# Side-chain replacements in an antibody Fv against an Acinetobacter CopG domain protein

The target was a ribbon-helix-helix CopG domain-containing protein from Acinetobacter.

Target sequence: MKLHNPNPNEPTNLQMLVAEVKKSASSSYHGGYIQVPFRVEFASYTRLEALVKHTGSSRNKIMNDLLRIGIETLVASLDDETIKTLFEIETSITADLYASGKMKSGDQSDD

Starting Fv, numbered sequentially along each chain: VH: QVQLVQSGAEVKKPGASVKVSCKASGYNFKRYLIHWVRQAPGQGLEWMGYIFPIADTTKYNEKFKGKATMTSDTSASTAYMELSSLRSDDTAVYYCARSPSNSYVLDYWGQGTTVTVSS VL: DIVMTQSPSTLSASVGDRVTITCKASQSIFGFLAWYQQKPGKAPKLLISDASSLQSGVPSRFSGSGSGTEFTLTISSLQPDDFATYFCQQYMPLPVTFGQGTKLEIK

All structures and binding effects described here were computed, and none was measured.

## CDR-H1, the VL loops and the base of CDR-H3

The first trial combined VH K30Y, VL F30V and VL D50L, and according to the prediction the Fv became far worse at holding the target. Originally, VH K30 formed a salt bridge with target D80, VL F30 lay against target Y98 and M103, and VL D50 touched target Y29. The variant could not be placed reliably, so its new contacts were unknown.

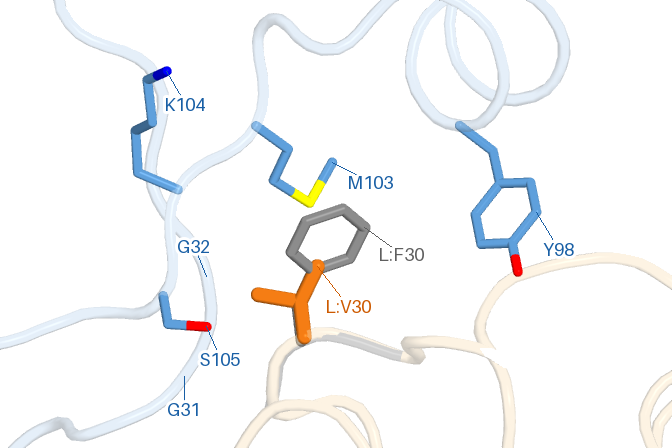
VL F30V overlaid on the earlier design's pose, with the old side chain gray, the new one orange and target residues, including Y98 and M103, blue. Here and below, any dashes link polar atoms that lie close in one sampled model; the text counts only contacts that most of the models share.

Following VH Y32H and VL F30R, predicted binding was reduced relative to the starting design. The histidine lost the tyrosine's contact with target P6, while the arginine kept target M103 but traded Y98 for G32. A new salt bridge from VH R98 to target E10 came with an unfavorable approach of VH D107 to the same glutamate. Losing either large aromatic side chain could have been responsible.

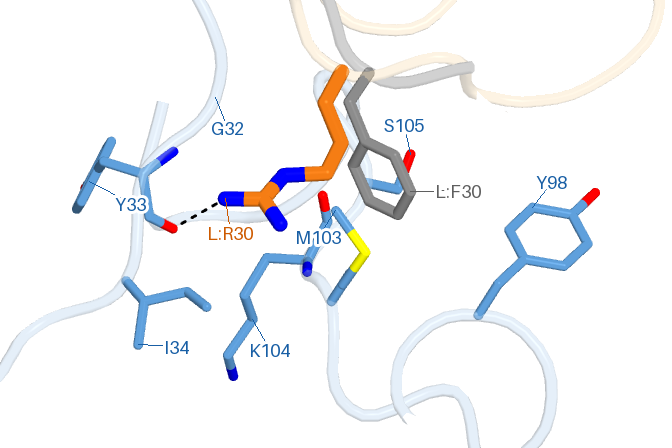
VL F30R with target G32, Y98 and M103.

Under VH Y108H, the modelled interface became neither stronger nor weaker. The tyrosine had only grazed target N7 and E10, whereas the histidine hydrogen-bonded to E10. Elsewhere, VL S56 gained a bond to the target N9 backbone and VH Y32 lost target P6. Peripheral hydrogen bonds compete with water, which may explain the lack of benefit.

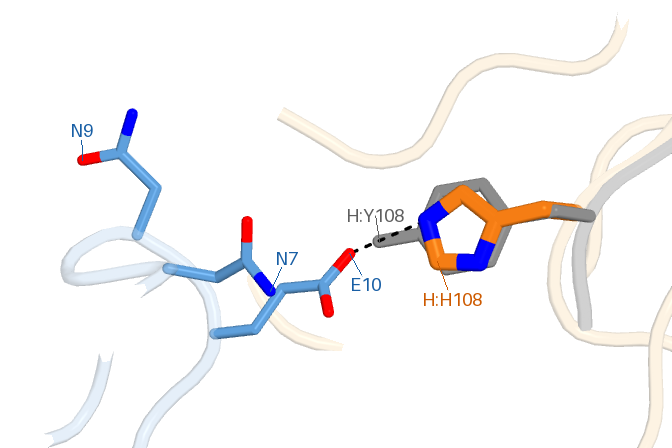
VH Y108H with target N7, N9 and E10.

With only VH K30Y in place, predicted binding was weaker than for the starting design. The tyrosine still rested against target D80 but could not form the lysine's salt bridge. This isolated one replacement from the first trial and suggested that the positive charge mattered beyond simple contact.

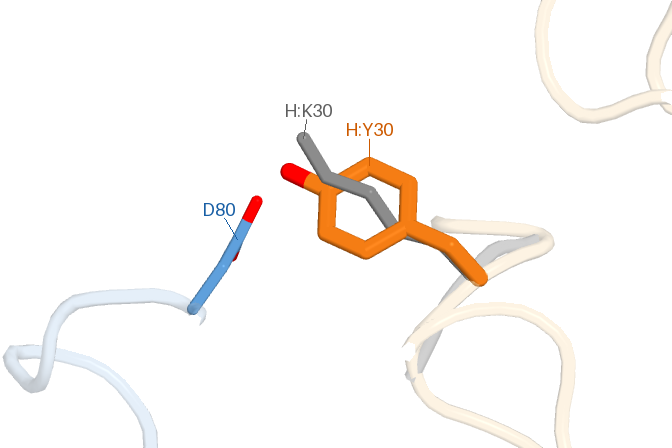
VH K30Y with target D80.

VH Y108N was worth a look because it left computed binding about where it was. The asparagine brushed target N7 and no longer reached E10. With tyrosine, histidine and asparagine all faring alike, this position appeared to contribute little, and the starting Fv remained the best design so far.

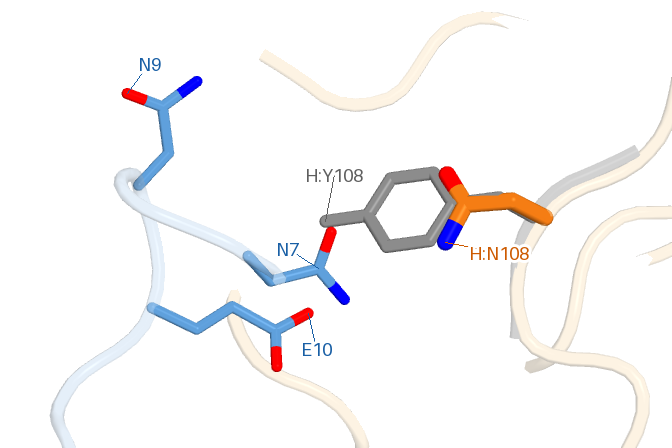
VH Y108N with target N7, N9 and E10.

## The target's helical face and the loop beyond it

According to the prediction, VH S101T together with VL M92F made the Fv better at holding the target. The threonine kept the serine's contact with target F87. The phenylalanine retained target Y98 and M103 and added T94, while VL F32 picked up target G31. A broad, rigid ring plausibly suited this largely nonpolar patch, although the trial did not separate the two replacements. Both were carried forward.

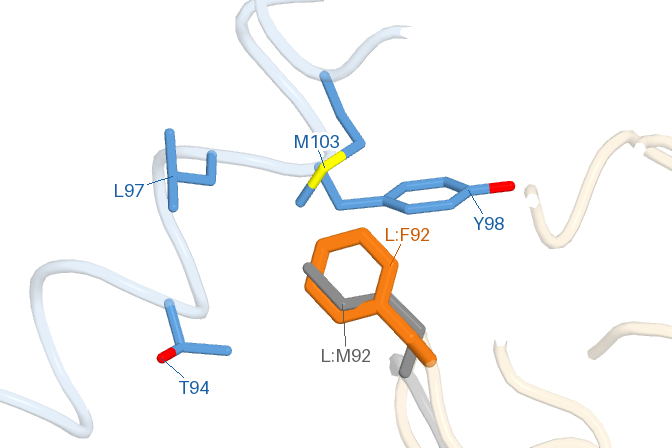
VL M92F with target T94, L97, Y98 and M103.

Following VL F30M, predicted binding fell below that of the new best design so far. In that design the phenylalanine lay along target M103, K104 and S105. Methionine kept M103 and reached target G32 but let go of the other two. Being hydrophobic was apparently not enough, and the flat ring may have fitted this loop better than a flexible chain.

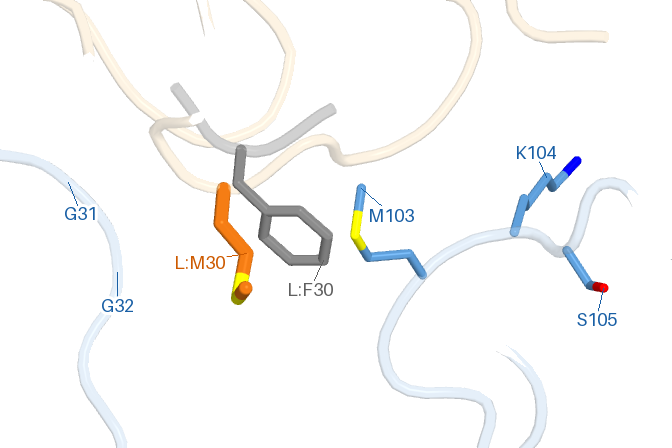
VL F30M with target G32, M103, K104 and S105.

Under VH Y27H and VH A55E, the modelled interface became weaker. The histidine lost the tyrosine's faint contacts with target H4 and P6. The glutamate stayed against target K84, as the alanine had, and added a salt bridge to it. These contacts did not readily explain the decline, though the cost of stripping water from the glutamate, or a structural role for VH Y27, might have contributed.

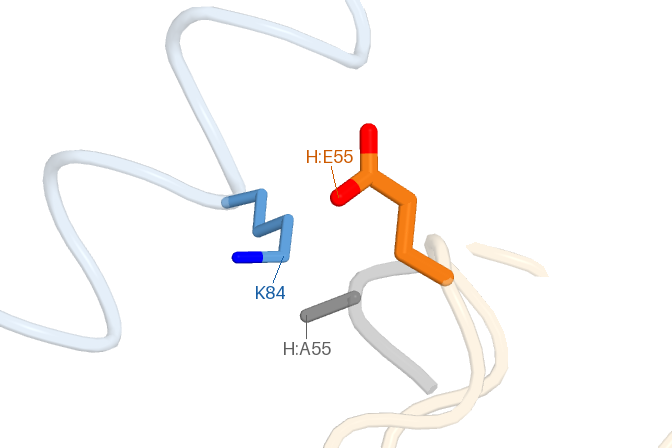
VH A55E with target K84.

With VH R31M and VL F30S in place, predicted binding was far weaker than for the best design so far. VH R31 had hydrogen-bonded to the backbone of target V75 and L78, formed a salt bridge with D80 and leaned on I83. Methionine preserved only the I83 contact. The serine scarcely reached target M103, the Fv shifted on the target, and VL F32 lost target G31 and G32. Disturbing both chains' footholds at once probably accounted for the size of the loss.

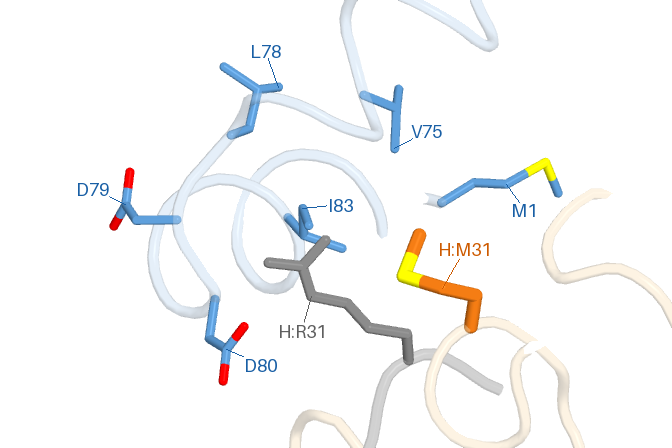
VH R31M with target V75, L78, D80 and I83.

The combination of VL S28D, VL F30V and VL F32S deserved a look because it impaired computed binding. VL position 28 remained marginal near target Y98, and the valine still touched target M103, K104 and S105 while adding G32. The clearest loss was at VL position 32, where serine kept none of the ring's contacts with target G31, G32 and M103. That made it a likely, but unproven, contributor.

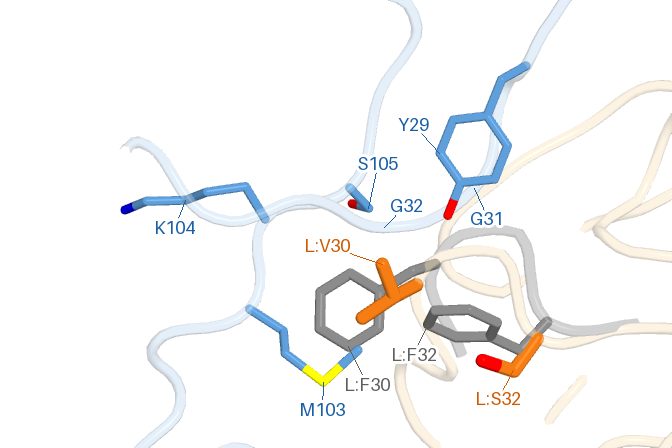
VL F30V and VL F32S with target G31, G32, M103, K104 and S105.

By the prediction, VH T101R with VL F92M left the Fv worse at holding the target. The arginine kept target F87 and formed a salt bridge with E90, and neighboring VH N102 gained contacts with both. The restored methionine touched target T94, Y98 and M103, just as the phenylalanine had, although VL F32 lost target G31. The contacts alone did not explain the result, and either the ring's removal or the bulky new charge could have been costly.

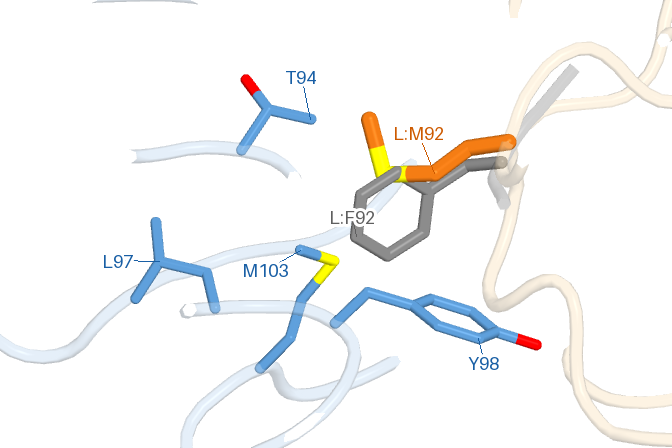
VL F92M with target T94, L97, Y98 and M103.

Following VH I54L, predicted binding was enhanced. Isoleucine had touched only target D80 in the best design so far, whereas leucine reached D80, I83 and K84, and VH F52 gave up its own contact with I83. The two side chains are equal in size, so moving the branch point away from the backbone probably improved the fit against the helix. The replacement was kept.

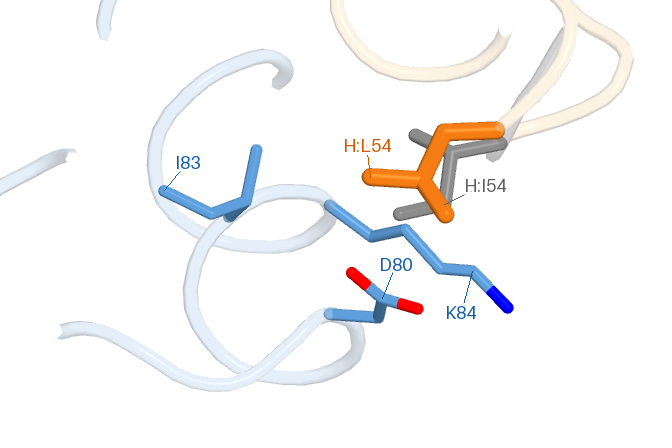
VH I54L with target D80, I83 and K84.

Under VH R31Y and VL S28Y, the modelled interface weakened. VH Y31 hydrogen-bonded to target D80 and reached K2 and L3, but lacked the arginine's salt bridge, backbone bonds and I83 contact. VL Y28 kept the serine's backbone bond to target Y98 and added a hydrogen bond to S105. Other contacts came and went, including the loss of a backbone bond between VL G31 and target G31. The new polar contacts apparently did not make up for those surrendered.

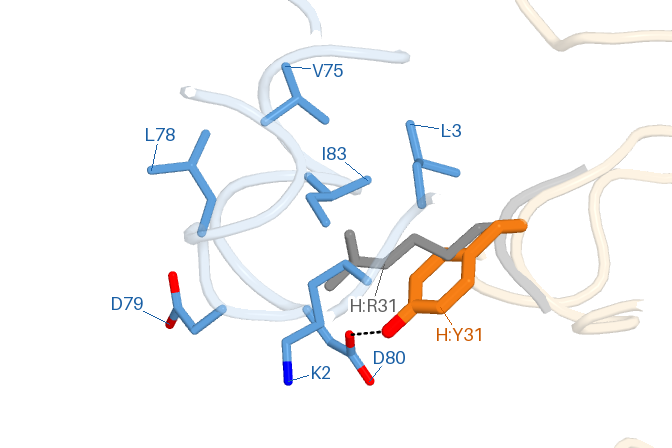
VH R31Y with target K2, L3, V75, L78, D80 and I83.

## The target's N-terminal loops

With VL F32Y in place, predicted binding was weaker than for the best design so far. The ring still met target G31 and M103, and the tyrosine hydrogen-bonded to target Y29 and the G32 backbone. However, VL S28 and VL F30 both lost target Y98, and the backbone bond between VL G31 and target G31 disappeared. Accommodating the hydroxyl seemed to cost the rest of CDR-L1 more than it returned.

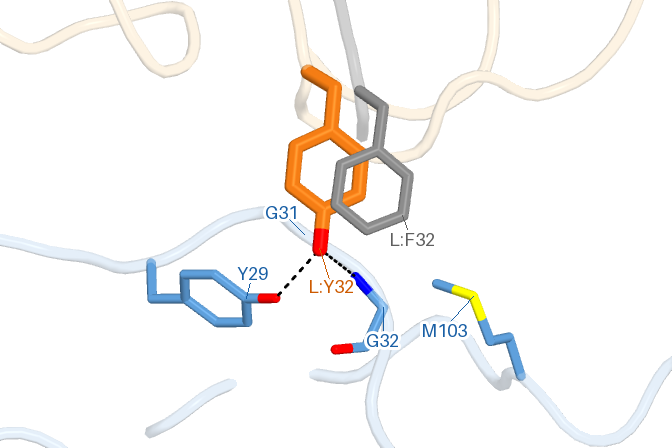
VL F32Y with target Y29, G31, G32 and M103.

VL G31L with VL S56R merited a look because it greatly impaired computed binding. Leucine touched target G31 and S105 but lost the glycine's backbone-to-backbone bond, and VL F32 came away from target G31 and G32. The arginine exchanged the serine's contact with target E10 for hydrogen bonds to N13 and the P11 backbone. Glycine may have allowed a close approach of the two loops that leucine obstructed, though neither replacement was tried alone.

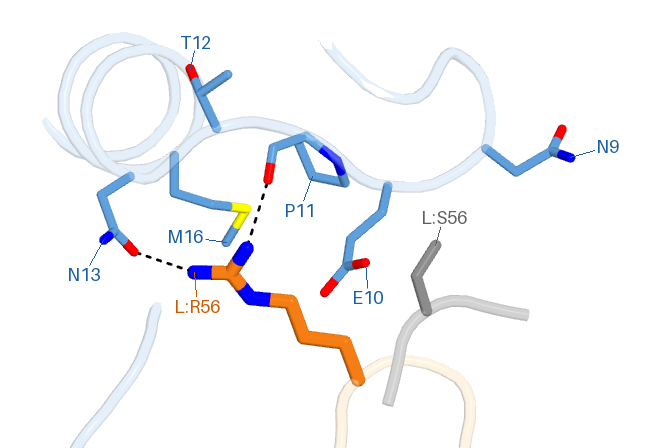
VL S56R with target E10, P11 and N13.

According to the prediction, VH Y104N, VL Q55R and VL Y91A together made the Fv better at holding the target. None of the original residues had a consistent target contact, and neither did the new asparagine or alanine. The arginine, however, lay against target E10 and formed a salt bridge with it. Elsewhere, VL I2 gained target Y98, while VH Y50 lost target F87 and VL F92 lost target M103. The charge pair was the most visible explanation, but removing two tyrosines could have helped indirectly. All three replacements were carried forward.

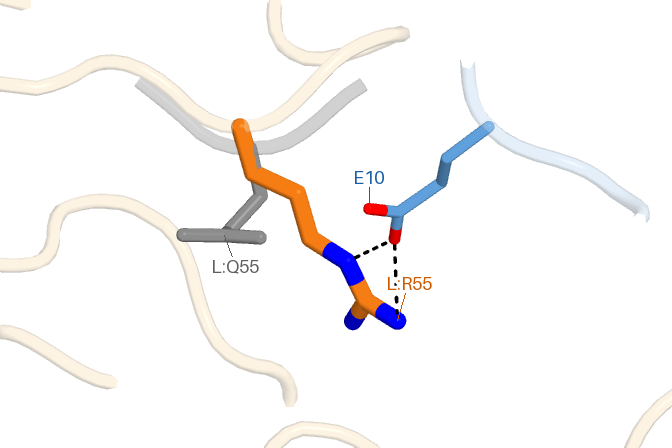
VL Q55R with target E10.

## CDR-H1 and CDR-H3 beside the target's acidic residues

Following VH N28I and VH R31L, predicted binding was sharply reduced. The isoleucine made firmer contact with target H4 than the asparagine had, but the leucine only skimmed target H4 and I83. The arginine's bonds to target V75, L78 and D80 were gone. A nonpolar side chain can supply neither charge nor hydrogen bonds, which probably contributed to the drop.

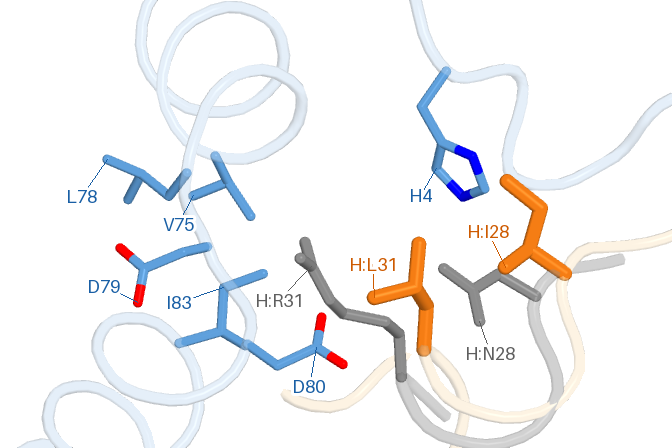
VH R31L and VH N28I with target H4, V75, L78, D80 and I83.

Under VH P100K, the modelled interface was about as strong as before. The proline had made no lasting contact, whereas the lysine formed a salt bridge with target E72. Any gain may have been offset by losing proline's restraint on the loop, and the replacement was not kept.

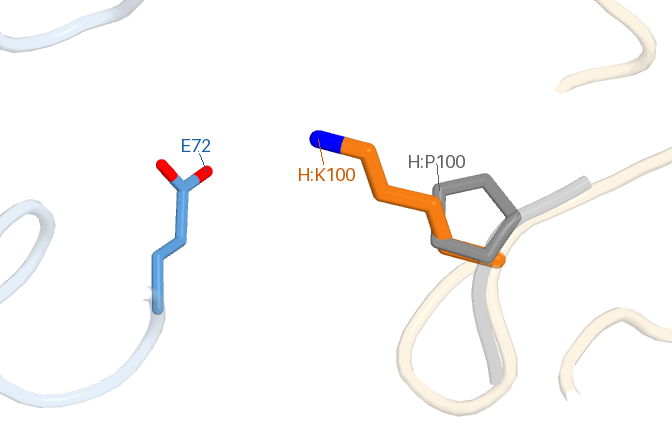
VH P100K with target E72.

## The interface as a whole

The best design overall carried VH I54L, S101T and Y104N with VL Q55R, Y91A and M92F. It was predicted to bind far better than the starting Fv, and its interface was modelled with confidence.

Final Fv: VH: QVQLVQSGAEVKKPGASVKVSCKASGYNFKRYLIHWVRQAPGQGLEWMGYIFPLADTTKYNEKFKGKATMTSDTSASTAYMELSSLRSDDTAVYYCARSPTNSNVLDYWGQGTTVTVSS VL: DIVMTQSPSTLSASVGDRVTITCKASQSIFGFLAWYQQKPGKAPKLLISDASSLRSGVPSRFSGSGSGTEFTLTISSLQPDDFATYFCQQAFPLPVTFGQGTKLEIK

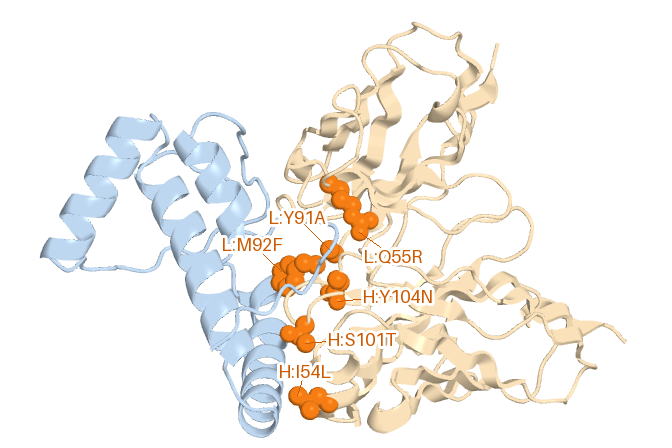
The final complex, with the target pale blue, the Fv pale orange and side chains that differ from the start as orange spheres.

On VH, the predictions favored positive charge beside target D80, supplied by K30 and R31, with the arginine also bonding to the backbone of target V75 and L78. Every variant lacking VH R31 fared worse, although each carried a second replacement. Along the helix, they favored leucine at VH 54 against target D80 and I83, while VH L33, F52 and T101 covered target F87.

On VL, they favored phenylalanines at 30, 32 and 92 over the surface formed by target G31, G32, T94, Y98 and M103, glycine at 31 for close backbone contact, and arginine at 55 opposite target E10. Support for VL F30 and F32 included single replacements, whereas that for VL G31, R55 and F92 came only from combinations.

The predictions argued against neutralizing the CDR-H1 charges, exchanging the CDR-L1 phenylalanines (even for tyrosine at VL 32) or crowding the glycine between them. Extra polar contacts from VH 100 and VH 108 brought no expected gain, so a new hydrogen bond or salt bridge was not in itself a reason to keep a replacement.